Engineer: What is the target, and where does the binder sit?

Analyst: It is the epsilon chain of ATP synthase from Verrucomicrobiota, or possibly one domain of it. The site spans a face of strands, the adjoining loops and a charged helical patch. All structures and binding effects here come from prediction, not from laboratory testing.

Engineer: The target sequence is MQIKIITPEGLAFESKVETVVLPTDLGETGILPGHIPLTSVLVPGDVQVYKCGGVEHVAVDKGFFRVKGDVISVLTEAAIDVKAIDLGVIAEARAKAEASLEKAQRDPGFDPDELERLEAIIRFNINQQLIKSKLK

The starting design, a 91-residue minibinder, is GRARLTIRFDEDEIVTIDDVDADELLDRDDVRVEARIDGDADFRLRVIRARLLSDDDDDGRERVLLVEVEIETRLGRPTRFRWFATLTLDQ

The two are predicted to dock like this:
């Protein structure tokens, strides 16, 4: 069985796997080899990738996933291998985005698309911090 | 000749919507361009908004857009996320 995690910038993670646990709007969903076809909503969270060498974790944002045959395709706004997370960098990025969002909330002429971008940055950085703290 | 909207999620996950009015797509803030992903009658994909990111100056036929996509399944709540898309003006 194979998983691919894709973002707008391209392929973020790919591996052969034994089992995957995905964060969905209906709770955590486990996918085993031979799972029936499935398309579902992905929520921000942790994709758990079980393989011979242990468990790998990928932080993901909003999107969807598809199970078709032996391939799981995860399509998400953002993804990062938890081993690659730098807590200092994401805390700084989060603080900057929060400051910009606070200013934007006081400005009635602020671009709504920029508000969504800032909210997405904050959401994904909070998710990364949460996952990293749980895995220590 | 109409425009074609292409959303490439992956090599095997490409959504194409033909006969798109390019001016309406880019000028409206409430666009409803719908497609289905193959093999799932309970799954809907809609483009809600689109914004021009760049023109391809080669022959002016392709434009890169930032799109807001809405995914709806039978059991879940609709979710919205952003992706890149290509608008092809000559079919």
């Amino acid at each position: 069985m194979q998983i691919k995690i894709i973002t707008p910038e391209g392929l973020a993670f790919e591996s052969k796997v034994e089992t995957v646990v995905l964060p969905t709007d209906l709770g955590e969903t486990g996918i085993l080899p031979g799972h029936i076809p499935l398309t579902s909503v992905l929520v921000p969270g942790d994709v758990q990738v079980y393989k011979c060498g242990g468990v790998e974790h990928v932080a993901v944002d909003k999107g969807f996933f598809r199970v078709k045959g032996d391939v799981i395709s995860v399509l998400t706004e953002a993804a990062i291998d938890v081993k690659a997370i730098d807590l200092g960098v994401i805390a700084e990025a989060r603080a900057k985005a929060e400051a910009s969002l606070e200013k934007a909330q006081r400005d009635p002429g602020f671009d709504p698309d920029e508000l969504e971008r800032l909210e997405a940055i904050i959401r994904f950085n909070i998710n990364q911090q949460l996952i990293k703290s749980k895995l220590k | 000749g109409r425009a074609r909207l292409t959303i490439r999620f992956d090599e095997d996950e490409i959504v194409t919507i033909d006969d798109v009015d390019a001016d309406e797509l880019l000028d409206r803030d409430d666009v409803r361009v719908e497609a289905r992903i193959d093999g799932d009658a309970d799954f809907r994909l809609r483009v809600i908004r689109a914004r021009l990111l760049s023109d391809d100056d080669d022959d002016g036929r392709e434009r890169v857009l930032l799109v807001e996509v809405e995914i709806e399944t039978r059991l879940g709540r609709p979710t919205r996320f952003r992706w890149f898309a290509t608008l092809t003006l000559d079919q």

How do they meet?

Analyst: Binder F9, I37, F43, I71 and F81 gather around target F64. The binder's last strand runs along target K62 and E77 toward P8, and salt bridges reach target K4, R66, K68 and the helical patch. Each mutant is compared with the parent sequence, the best design so far.

Engineer: What does E13K/G76P do?

Analyst: The modelled interface deteriorates sharply. Binder E13, in the second strand, loses its salt bridges to target R66 and K68, proline at 76 loses a faint contact with target D25, and the binder shifts. Charge repulsion and a constrained backbone are both plausible causes.

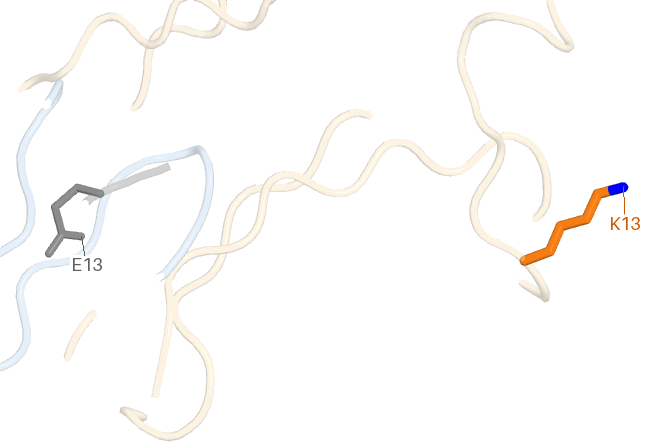
E13K with the old binder laid onto the new pose, old side chain gray and new orange; target residues, blue in these close-ups, are too distant to appear. In every panel, a dashed line is a polar contact in that particular model; the text goes by what most predictions agree on, which may be fewer bonds.

Engineer: And D10Y/W83N?

Analyst: It ranks far lower, with no reliable placement. In the parent sequence, binder D10 pairs with target K4, and W83 lies against target I6, T7, P8, L75 and T76. Small, polar asparagine probably cannot cover that surface, though either edit could be responsible.

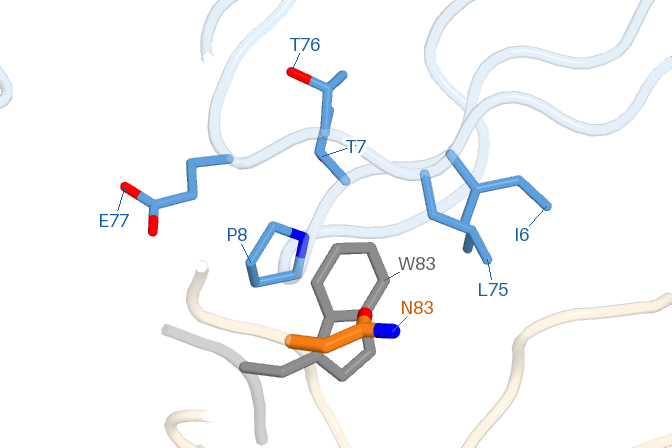
W83N with target I6, T7, P8, L75, T76 and E77.

Engineer: What about E13N/D40E?

Analyst: This is a poorer predicted binder. Neutral N13 only grazes target R66, without the salt bridges, while loop residue 40 trades a hydrogen bond to target T39 for a backbone bond to R66. The binder also moves, separating its D10 from target K4.

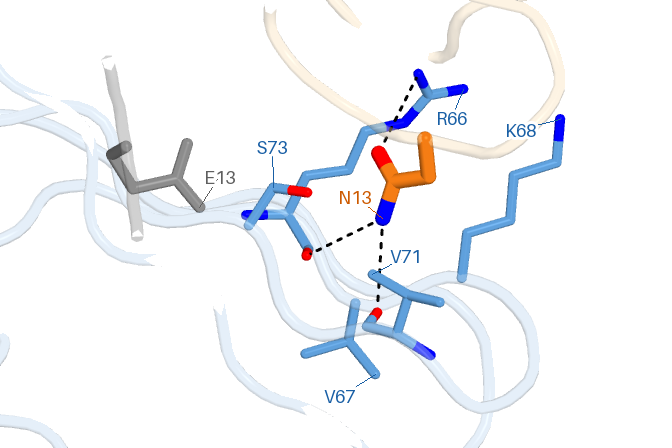
E13N, old binder laid onto the new pose, with target R66, V67, K68, V71 and S73.

Engineer: How does I37W/R51Q fare?

Analyst: It ranks about level. Tryptophan touches target F64 and R66 as isoleucine does. Q51 gives up salt bridges to target D111 and D113, so these seem dispensable, unless the other edit compensates.

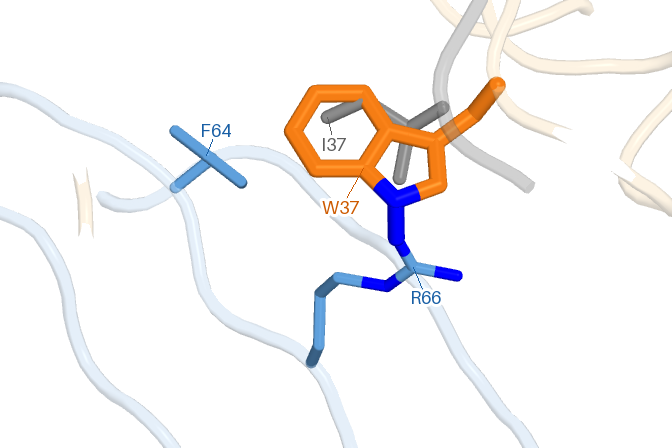
I37W beside target F64 and R66.

Engineer: And E13R/R82K?

Analyst: It is expected to reduce affinity greatly, and the binder finds no dependable position. Arginine at 13 replaces the acid that pairs with target R66 and K68, which may repel them. Lysine at 82 stays positive but may not reproduce arginine's contacts with target E77 and R117.

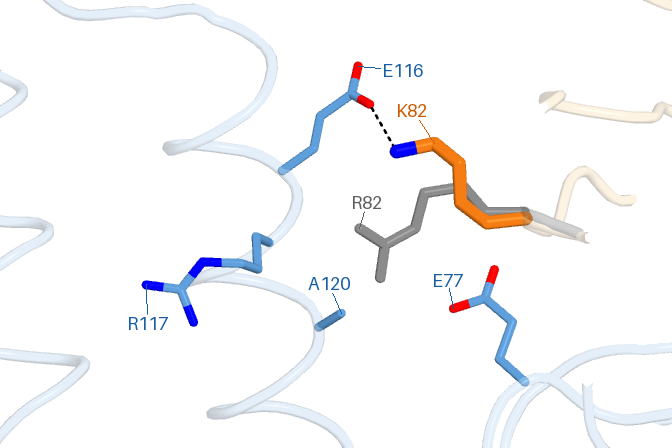
R82K with target E77, E116, R117 and A120.

Engineer: What happens with F9L/F43L?

Analyst: The modelled interface deteriorates. Binder L9 still meets target L75, and binder L43 meets target T39, but neither reaches target F64. Leucine is hydrophobic yet smaller, so I infer that the cluster around that ring is underfilled.

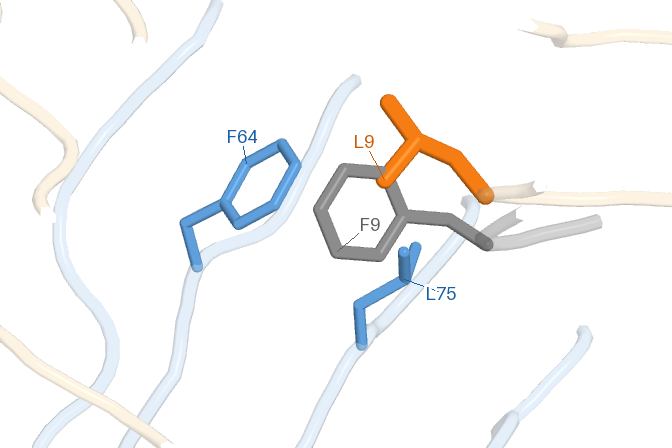
F9L with target F64 and L75.

Engineer: What about L75R in the binder's loop?

Analyst: Predicted binding is essentially unchanged. Arginine rests against target L26 as leucine does, presumably through its hydrocarbon stem. Binder R77 loses a backbone bond to target D25 at no evident cost.

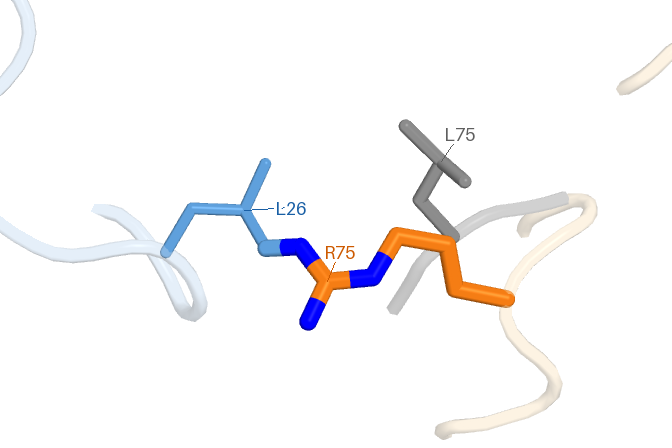
L75R beside target L26.

Engineer: And F9L/R80D?

Analyst: This is a much poorer predicted binder. L9 again misses target F64, while D80 keeps the backbone hydrogen bond to target K62. Aspartate is generally unfavorable in strands, which might contribute, but the contacts do not explain so large a drop.

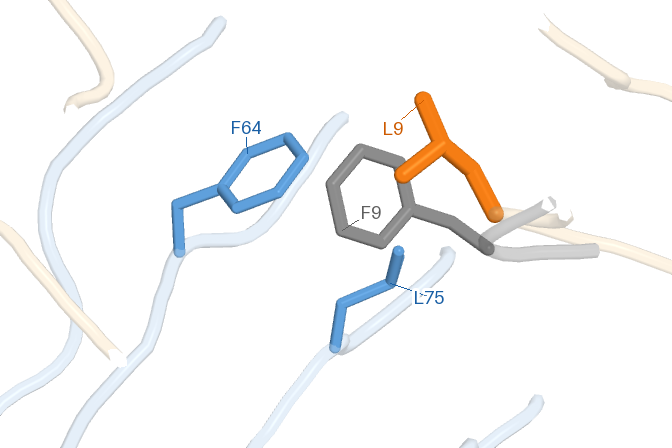
F9L in this mutant, with target F64 and L75.

Engineer: What does F43W do?

Analyst: The ranking hardly moves. Tryptophan keeps target T39 and F64 and reaches R66, while binder I37 loses R66 and binder D40 loses its bond to T39. The larger ring seems simply to redistribute contacts.

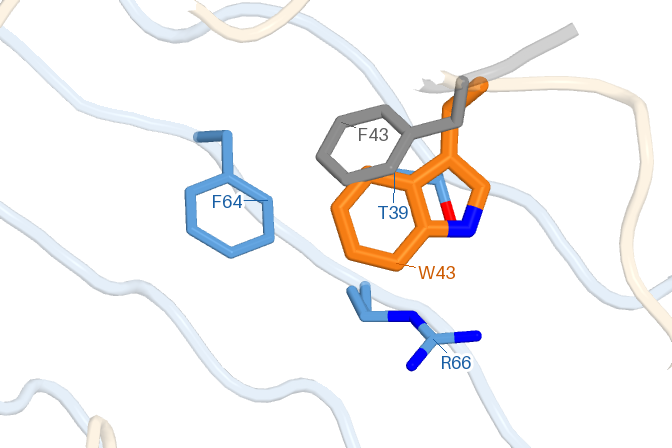
F43W with target T39, F64 and R66.

Engineer: And L75W on the binder?

Analyst: It is a comparable predicted binder. Tryptophan only brushes target L26. With leucine, arginine and tryptophan ranking alike, this loop position appears to contribute little.

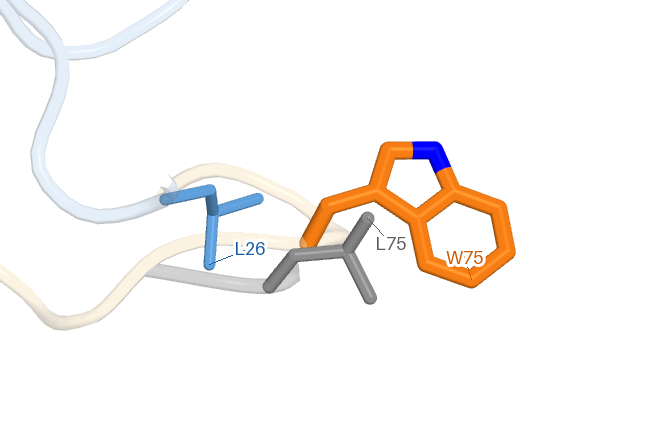
L75W beside target L26.

Engineer: What about D10K?

Analyst: The modelled interface deteriorates severely, leaving no trustworthy placement. Binder D10, in the first strand, pairs with target K4 and touches I6. Lysine would put like charges together there, the likely reason this edit alone is so costly.

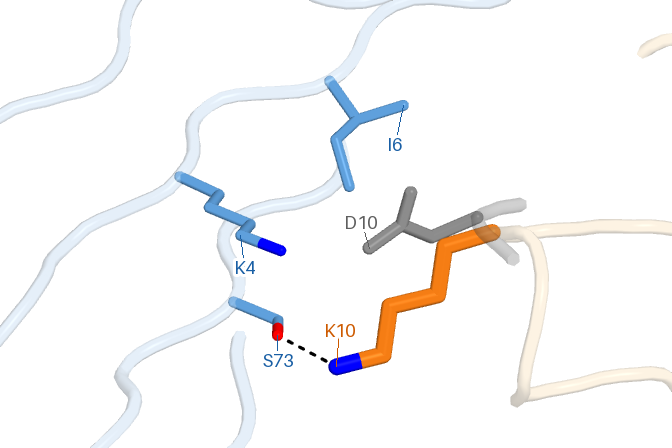
D10K with target K4, I6 and S73.

Engineer: How does F84Y fare?

Analyst: It ranks higher and becomes the parent sequence. The ring, in the binder's last strand, still lies against target P8, and the residue now hydrogen-bonds to target E9. The added hydroxyl probably supplies a polar contact without sacrificing packing.

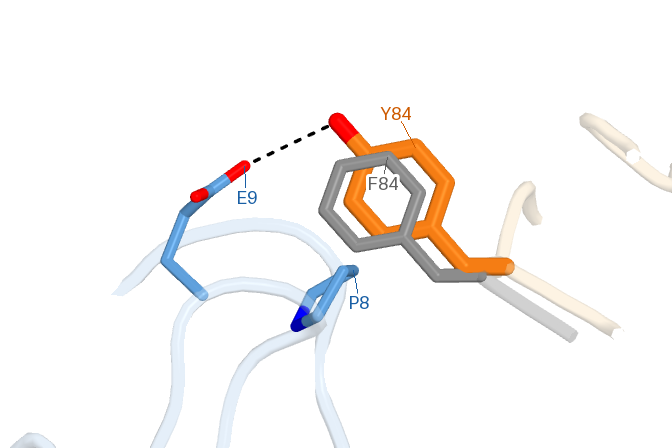
F84Y with target P8 and E9.

Engineer: And F9D/G76K?

Analyst: It ranks far lower, and the binder's position becomes uncertain. Aspartate replaces a ring nestled against target F64 and L75, where burying a charge should be costly. Lysine replaces a glycine that just skims target D25, and its share of the loss is unknown.

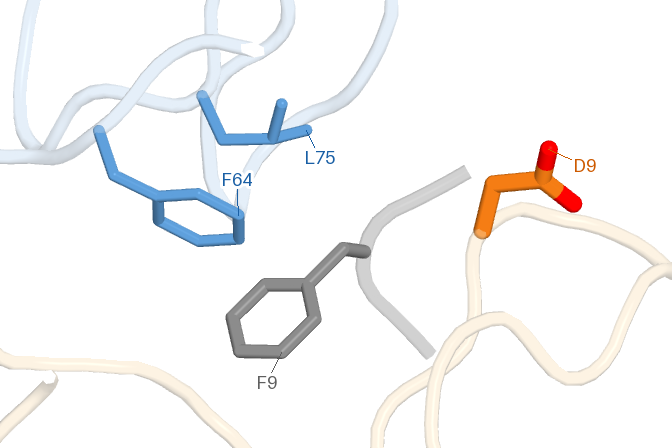
F9D, the mutant laid onto the earlier pose, with target F64 and L75.

Engineer: What does P78T/T79V do?

Analyst: The modelled interface improves, and both edits join F84Y in the parent sequence. T78 lightly touches target V41, where proline has no steady contact, and V79 meets target G63 as well as V41. Binder D40 and A41 settle against target P37, although binder R77 loses its backbone bond to target D25. Removing proline may regularize the strand, and valine suits a hydrophobic neighbor, but neither edit can take sole credit.

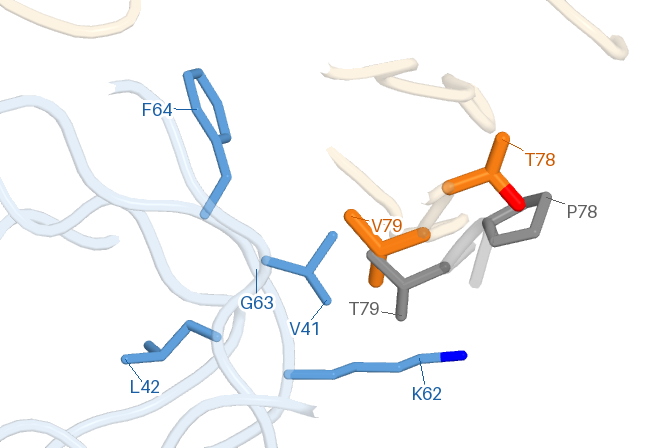
P78T/T79V with target V41, L42, K62, G63 and F64.

Engineer: What about E68W?

Analyst: Expected affinity stays about the same. Binder E68, in the fifth strand, sits near the like-charged target E116. Tryptophan removes that pairing, touches target D113 and hydrogen-bonds to E116. The contacts look favorable and do not explain the lack of gain.

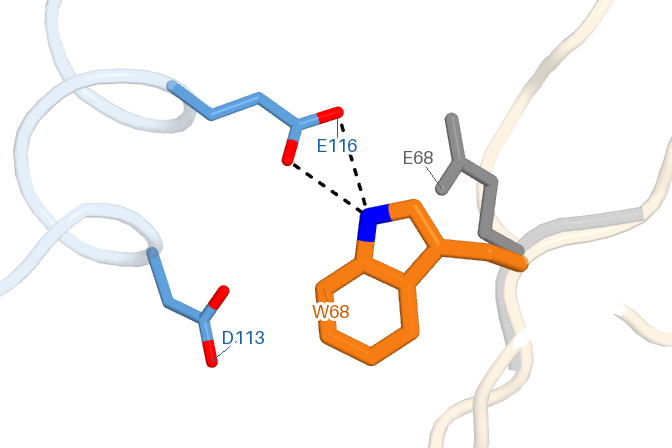
E68W with target D113 and E116.

Engineer: And V79W/R80W?

Analyst: This is a far poorer predicted binder. W79 reaches target V41, V43 and K62 and bonds to the backbone of L42 and G63, while W80 keeps the backbone bond to K62. However, binder D40 and A41 leave target P37. The extra bulk may disturb the fit despite the new local contacts.

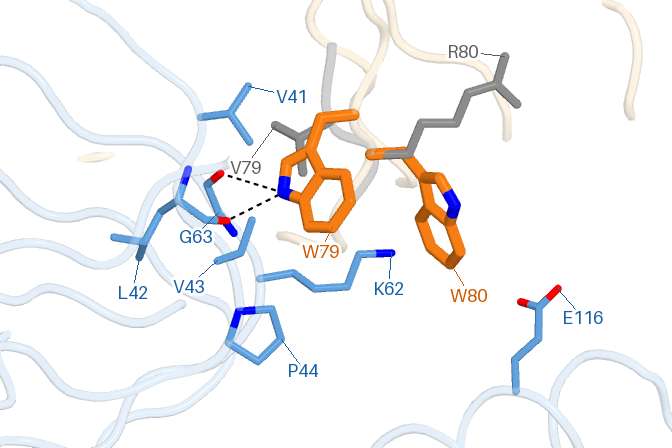
V79W/R80W with target V41, L42, V43, P44, K62, G63 and E116.

Engineer: How does D10N/R80K fare?

Analyst: It is expected to reduce affinity. N10 still touches target I6 but loses the salt bridge to K4, whereas K80 keeps its backbone bond to target K62. Binder E13 also loses packing against target R66. Together with D10K, this suggests that the acid at 10 matters, though K80 may contribute.

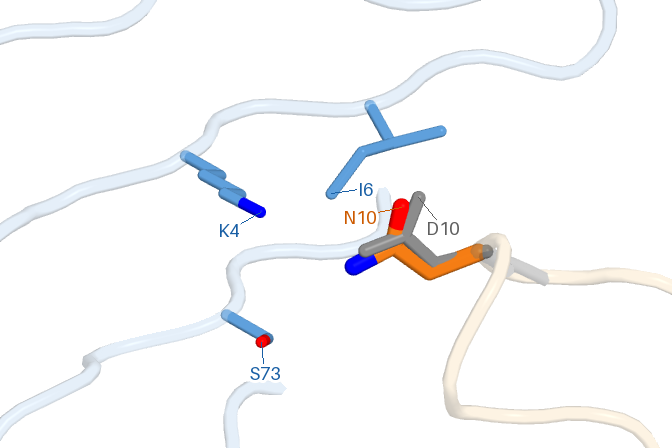
D10N with target K4, I6 and S73.

Engineer: What about R8P?

Analyst: The modelled interface deteriorates greatly. Binder R8 has no lasting target contact, and proline only grazes target I6, yet the binder shifts and its D10 loses target K4 and I6. Proline lacks a backbone amide hydrogen, so it probably distorts the strand carrying binder F9 and D10.

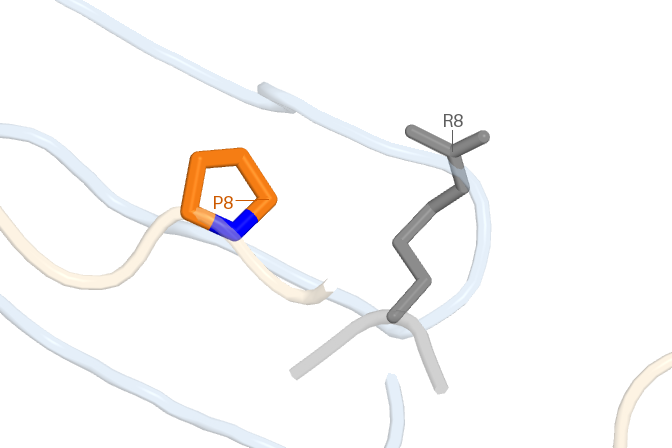
R8P, old binder laid onto the new pose, with no target residue near enough to draw.

Engineer: And R80E?

Analyst: It ranks about even with the parent sequence. The backbone bond to target K62 survives, and binder D42 gains contacts with target T39 as binder D40 and A41 lose P37. Position 80 seems to work through its backbone, so charge reversal alone is unlikely to explain the F9L/R80D result.

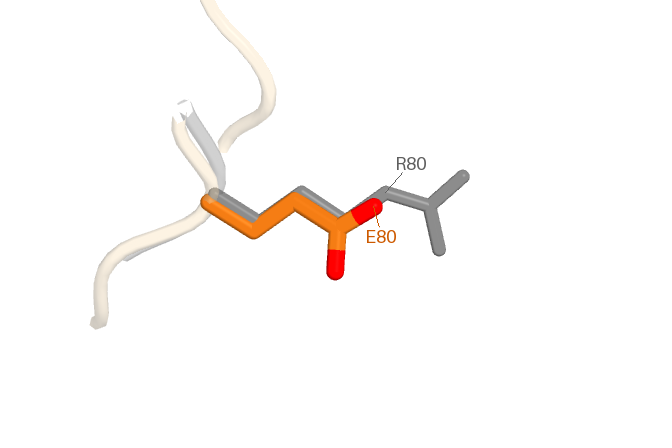
R80E, with no target residue near enough to draw.

Engineer: Which design is best overall?

Analyst: The one carrying P78T/T79V/F84Y, which ranks far above the start and has a confidently predicted interface. Its sequence is GRARLTIRFDEDEIVTIDDVDADELLDRDDVRVEARIDGDADFRLRVIRARLLSDDDDDGRERVLLVEVEIETRLGRTVRFRWYATLTLDQ

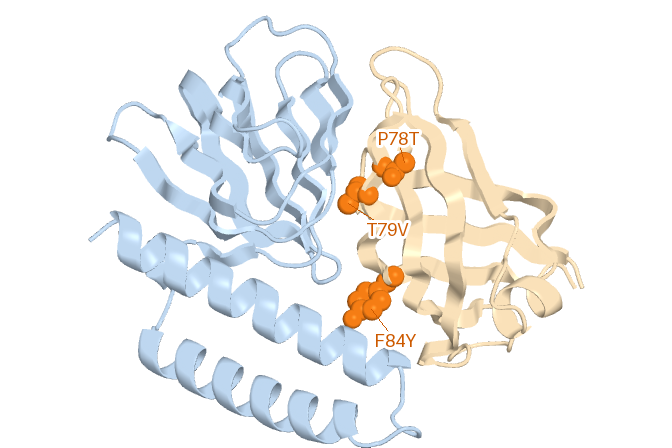
The final complex, target pale blue and binder pale orange, with side chains that differ from the start as orange spheres.

Engineer: So what does this target want from a binder?

Analyst: The predictions favor a hydrophobic cluster around target F64, with aromatic rings at binder 9, 43 and 81, and acids at binder 10 and 13 facing target K4, R66 and K68. Along the last strand, the best design has threonine at 78, compact valine at 79 against target V41, backbone bonds from 80 and 82 to target K62 and E77, a broad tryptophan at 83, and tyrosine at 84 reaching target P8 and E9. Support is firmest for positions 10 and 84, whose edits appear alone; most other preferences rest on paired edits or contacts.

The predictions argue against lysine at binder 10 and proline at 8 and, less certainly, against losing the acid at 13, shrinking the rings at 9, 43 or 83, or crowding 79 and 80 with tryptophans. Tryptophan at binder 43, 68 or 75 is tolerated but brings no predicted gain.